# Comparing minibinder variants against a prophage protein

Target, a prophage protein from Enterobacteriaceae (possibly a single domain of it): MTLKIFLLLIVKMGGVMRDDRFNSLKQEFPGVPDDAADALSSMPELIRAAFFLLSTREYKSTGLDVLNIAADYAEYVAEARYRRKFPEDVSHA

Starting minibinder, 66 residues: LSPEERKEGLKEVKENEQELKNYEEGMEILKAKAGDSPFGRFAVRKVKQLTEEFKEALEQYKAFVA

The predicted pose of the binder on its target:
């Protein structure tokens, strides 16, 4: 069980590791703010919800999904912020 | 399917039906804990989508085993 869940997380995280990772993440969060302040204000609730779900055997799979969503969202916001601050790095791609 | 393969398939269906019920309950808990913020609503939507995909796959498997 634990190894299977870990392998599923690895496969999901390892699917896109390049410049198109940002575009894939962007498509996963349509209409969701990409502002760092908004993300940081909402992340504690998502993490606490995931922790509660992970602490209950029946809901561990849902808790892992919530953690993965939170991690992907944080990655999306961080990359979006970087691209706004250093747009020349994107235009060189 | 052989009788042995069908018996094992039906056992897997029962186990996955319980897992689906757990997913649905987990989704309702997530709604209660994080459902009002924009990101909470989005997280609920993604979990619902994953749960529905699992449900569809299970229904196809049930039909195959039957």

The binder lays two helices across a largely helical site. Its first helix meets the target's hydrophobic A49, F52, L53 and V66, along with the more polar E58, Y59 and S61. Its second covers target F29, V32, L46, I69 and Y73 and reaches the acidic E28 and D65. All structures and outcomes here are computed predictions, untested by experiment.

## Candidate 1: E25V

Problem: How does predicted binding shift, if at all, with E25V?

Solution: It shifts downward. Binder E25, in the first helix, lies against target Y59 and hydrogen-bonds to it. Valine is shorter and its side chain cannot make that bond, which may explain the loss, although the variant's modelled placement is too uncertain to tell. E25 stays.

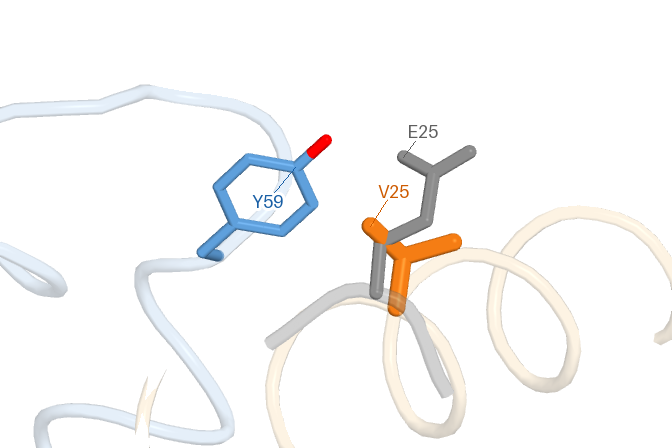
E25V beside target Y59, with the old side chain in gray, the new one in orange and target residues in blue. Dashes in these pictures mark polar contacts in a single prediction; the text goes by what most predictions agree on, which may be fewer bonds.

## Candidate 2: K33M

Problem: Would K33M be expected to give a better binder?

Solution: No, an equivalent one is predicted. At this first-helix position, lysine and methionine both rest against target A49 and F52. The contact therefore seems to rely on the side chain's nonpolar length more than its charge. The edit is not kept.

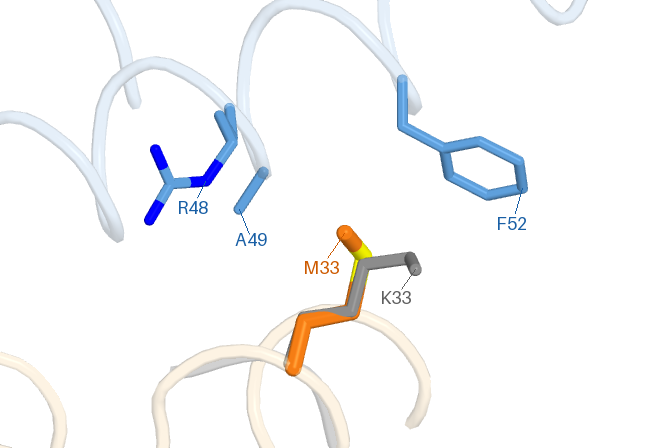
K33M with target R48, A49 and F52.

## Candidate 3: Y23R

Problem: Is Y23R predicted to bind less well than the best design so far?

Solution: No, it is predicted to bind better. Binder Y23, in the first helix, sits against target S61, whereas arginine forms a salt bridge with target D65. Pairing a long, positive side chain with this acid probably supplies the gain. Y23R is carried forward.

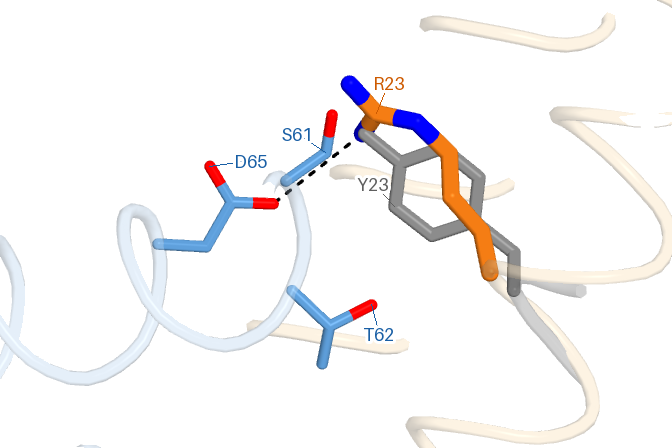
Y23R with target S61, T62 and D65.

## Candidate 4: A43R

Problem: Does A43R move predicted binding, and if so, which way?

Solution: It moves sharply downward. Binder A43, in the second helix, tucks its methyl group against target L46. The arginine variant cannot be placed reliably, so its contacts are unknown, but a large, charged group plausibly fits poorly on this hydrophobic surface. A43 stays.

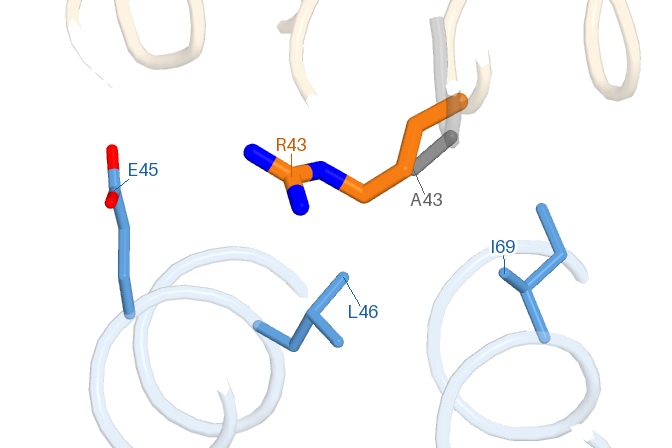
A43R with target E45, L46 and I69.

## Candidate 5: F39S

Problem: Would ordering F39S be expected to yield a better binder?

Solution: No, the prediction is about the same. Binder F39, early in the second helix, touches target V32, S42, L46, I69 and Y73. Serine keeps the Y73 contact and hydrogen-bonds to target S42, perhaps offsetting the lost hydrophobic packing. The edit is not kept.

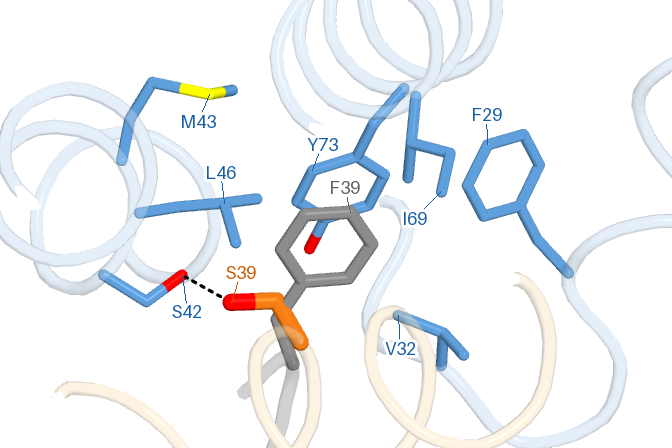
F39S with target residues including V32, S42, L46, I69 and Y73.

## Candidate 6: F42H

Problem: Does F42H weaken predicted binding relative to the best design so far?

Solution: No, predicted binding improves. Binder F42, in the second helix, lies against target E28, F29 and V32. Histidine preserves the packing on F29 and V32 and adds a hydrogen bond to the backbone of E28. A polar ring appears to suit this spot, where a target helix gives way to a loop.

Elsewhere, binder A34, P38 and F39 gain contacts with target L46, P33 and A70, respectively, which may also help. F42H is carried forward with Y23R.

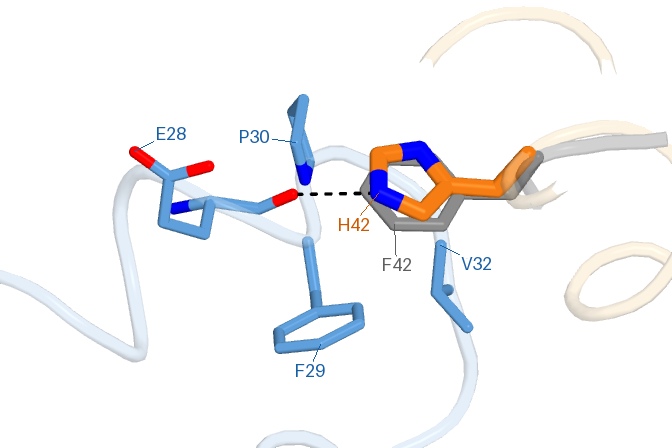
F42H with target E28, F29, P30 and V32.

## Candidate 7: A34I

Problem: How, if at all, does modelled binding shift with A34I?

Solution: It shifts downward. Binder A34, late in the first helix, contacts target L46, but isoleucine meets target E45 instead. The backbone of binder G35 gains a hydrogen bond to E45, while binder F39 loses target A70. The branched side chain may be too bulky for alanine's place. A34 stays.

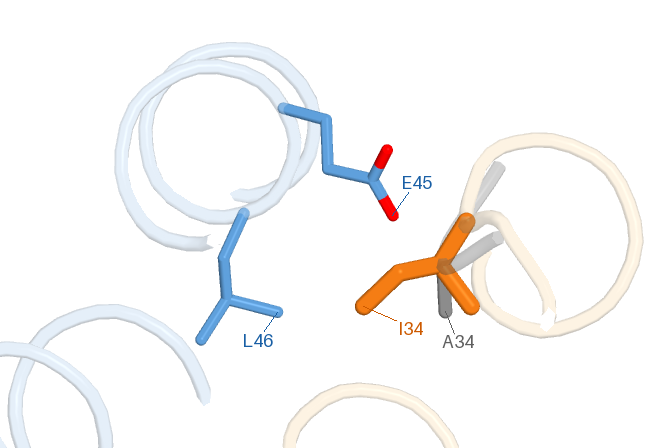
A34I with target E45 and L46.

## Candidate 8: I29V, L30Y and L58F

Problem: Would I29V, L30Y and L58F together be expected to make a better binder?

Solution: No, a far worse one is predicted. In the binder's first helix, V29 retains isoleucine's contacts with target F52, L53 and Y59. Binder Y30 keeps target V66 and also reaches L46, A49 and L53. Binder position 58, in the second helix, has no stable target contact with either residue.

Binder R23 picks up target S61, but binder A34, P38 and F39 lose target L46, P33 and M43, respectively. The tyrosine may crowd the interface, though no edit is isolated. None is kept.

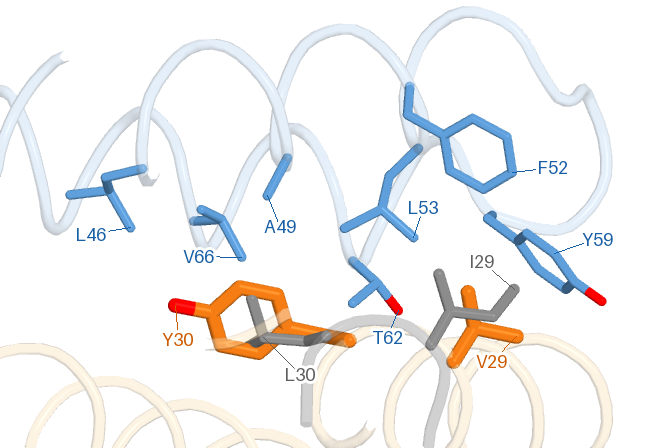
L30Y and I29V with target residues including L46, A49, F52, L53, Y59 and V66.

## Candidate 9: F39L, A43P and K46M

Problem: Is the variant with F39L, A43P and K46M predicted to bind less well?

Solution: Yes, predicted binding is much weaker. All three edits lie in the second helix. Binder F39 spans target S42, M43, L46, I69, A70 and Y73, while leucine here reaches only P33 and S42. Binder P43 still touches target L46, but proline tends to distort helices. Binder M46 rests on target E28, F29 and I69, without lysine's salt bridge to E28.

Binder A34 and P38 also lose contacts. Helix strain and the missing charge pair are plausible causes that cannot be separated here. None of the edits is kept.

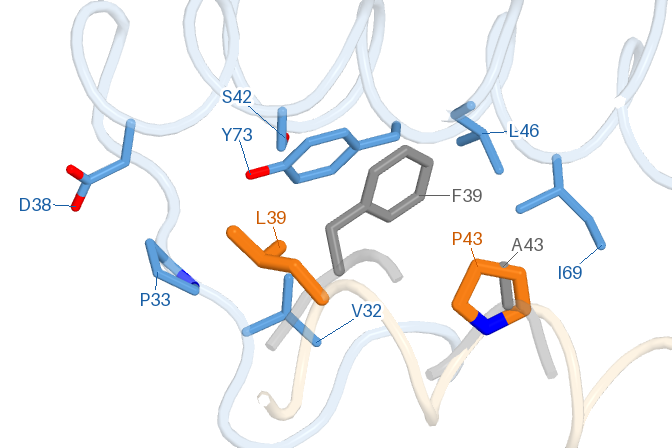
F39L and A43P with target residues including P33, S42, L46 and Y73.

## Candidate 10: K33G, V47E and L50F

Problem: What shift in predicted binding, if any, follows K33G, V47E and L50F?

Solution: A downward one. Binder K33 covers target A49 and F52, whereas glycine only grazes E45 and A49. In the second helix, V47E turns a glancing contact into packing on target T62 and D65, bringing two negative charges together. L50F keeps target D65 and adds I69. Lost packing and charge repulsion could each contribute, and the set is dropped.

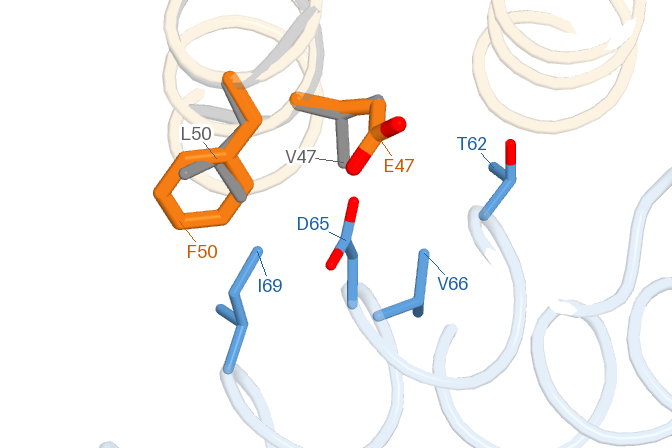
V47E and L50F with target T62, D65, V66 and I69.

## Candidate 11: N22E

Problem: Is N22E expected to improve on the best design so far?

Solution: No, a worse binder is predicted. Asparagine and glutamate at this first-helix position both lie against target E58. Repulsion between the acids is conceivable, but the unchanged contact does not establish a cause. N22 stays.

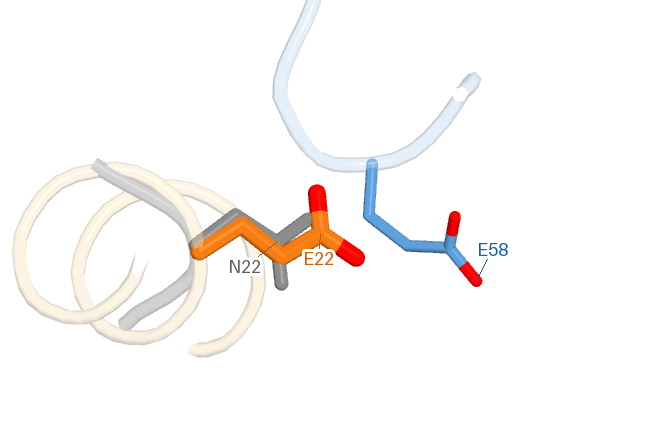
N22E with target E58.

## Candidate 12: H42K

Problem: Is H42K modelled to bind less well than the best design so far?

Solution: Yes, modelled binding is far weaker. Lysine still touches target F29 and V32 but lacks histidine's hydrogen bond to the E28 backbone. Binder A34, P38 and F39 lose target L46, P33 and M43, respectively, while binder E12 and Y61 gain contact with target L3. A compact hydrogen-bonding ring seems to fit better than a flexible, charged chain. H42 stays.

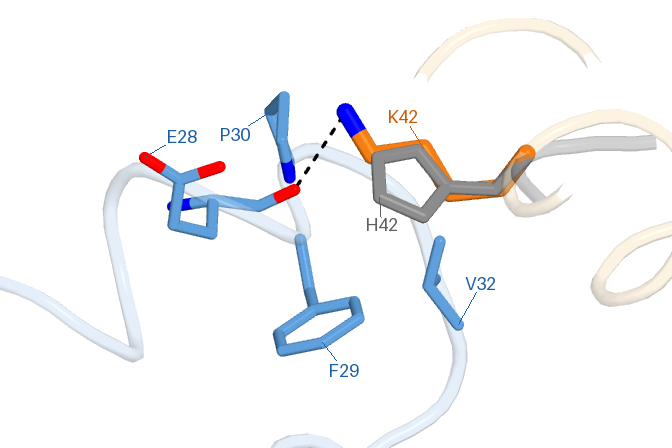
H42K with target E28, F29, P30 and V32.

## Candidate 13: L30A, S37M and A57S

Problem: How does predicted binding respond to L30A, S37M and A57S?

Solution: It falls. Binder L30 rests on target V66, while alanine only skims L53 and V66. In the binder's loop, S37 brushes target S42, and methionine brushes S42 and E45. Binder position 57, in the second helix, makes no lasting target contact either way.

Binder K46 loses its salt bridge to target E28, and binder P38 and F39 lose target P33 and A70. Shrinking L30 is a plausible cause, though it is not tested alone. None of the edits is kept.

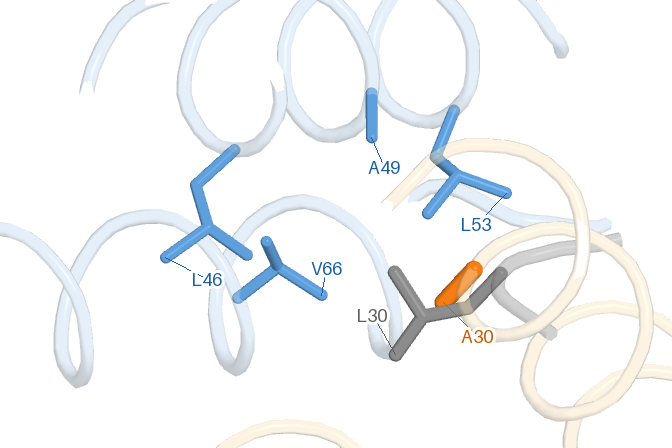
L30A with target L46, A49, L53 and V66.

## Candidate 14: N22Y, K33W and F39M

Problem: Would combining N22Y, K33W and F39M be expected to give a better binder?

Solution: No, the prediction is worse. Binder Y22 adds target Y59 to its E58 contact, and binder W33 adds target R48 to A49 and F52. Binder M39 keeps target L46 and Y73 but trades phenylalanine's other partners for F29 and V32.

Meanwhile, binder A34 and A43 both lose target L46. The new rings may hold these small residues away from the surface, but no single edit can be blamed. The set is dropped.

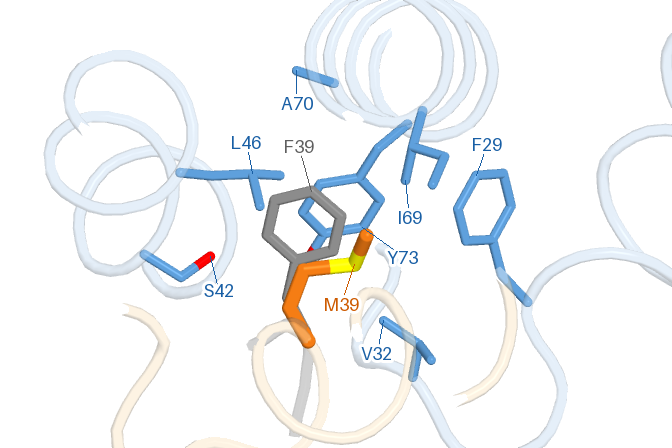
F39M with target residues including F29, V32, L46 and Y73.

## Candidate 15: N22R

Problem: Is the N22R variant predicted to bind less well?

Solution: Yes, predicted binding drops steeply. Like asparagine, arginine lies against target E58, with no salt bridge, and binder R23 gains contact with target S61. These contacts do not explain the drop. Since glutamate also does worse, as does the combination containing tyrosine, size may matter more than charge here. N22 stays.

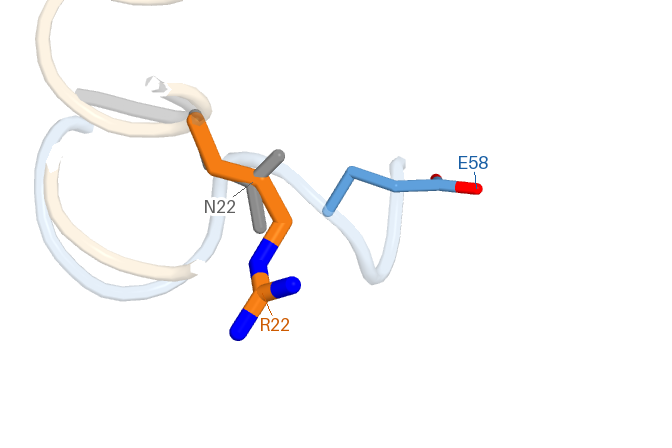
N22R with target E58.

## Candidate 16: F39L, L50V and F64H

Problem: How does predicted binding shift, if at all, with F39L, L50V and F64H?

Solution: It shifts upward. All three edits are in the second helix. Binder L39 keeps target S42, M43, L46 and Y73, giving up I69 and A70 and adding V32. L50V reduces the packing on target D65 to a light touch, and binder position 64 has no persistent target contact before or after.

Binder A43 gains target I69, while binder A34 loses target L46. Smaller side chains may let the second helix settle more closely, but the credit belongs to the combination. All three are kept.

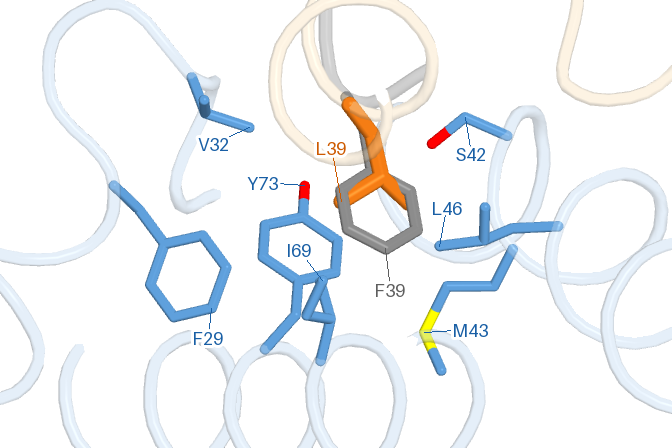
F39L with target residues including V32, S42, M43, L46 and Y73.

## The best design and what the target favors

The best design overall carries Y23R, F39L, F42H, L50V and F64H. It is predicted to bind far better than the start, and its interface is modelled with confidence.

Final sequence: LSPEERKEGLKEVKENEQELKNREEGMEILKAKAGDSPLGRHAVRKVKQVTEEFKEALEQYKAHVA

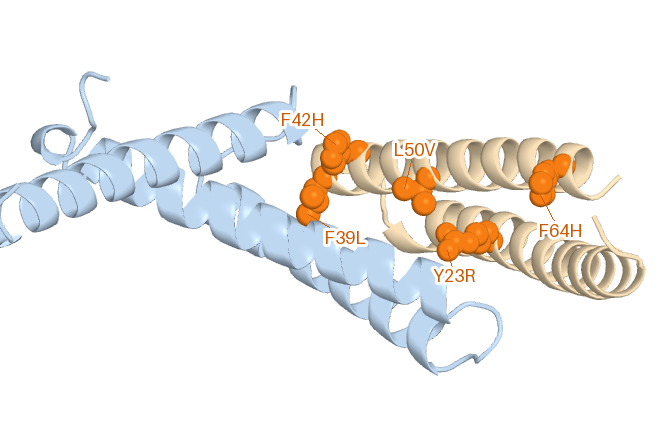
The whole final complex, with the target in pale blue, the binder in pale orange and side chains that differ from the start as orange spheres.

The predictions favor a hydrophobic center bordered by well-matched polar partners. On the binder's first helix, I29 and L30 cover target F52, L53, Y59 and V66, while lysine or methionine at binder position 33 covers target A49 and F52. Binder R23 pairs with target D65, and binder E19 and E25 hydrogen-bond to target S61 and Y59.

On the second helix, the predictions favor H42 for its bond to the target's E28 backbone and a small A43 against target L46 and I69. Binder K46 adds a salt bridge to target E28. Binder position 39 is more tolerant: serine matches phenylalanine, and leucine appears in both a much poorer combination and the best one.

The predictions argue against enlarging binder N22, A34 or A43, replacing E25 with valine, or replacing H42 with lysine. More tentatively, because these edits come only in groups, they also disfavor large size changes at binder position 30, glycine at 33, proline at 43 and an acid facing target D65.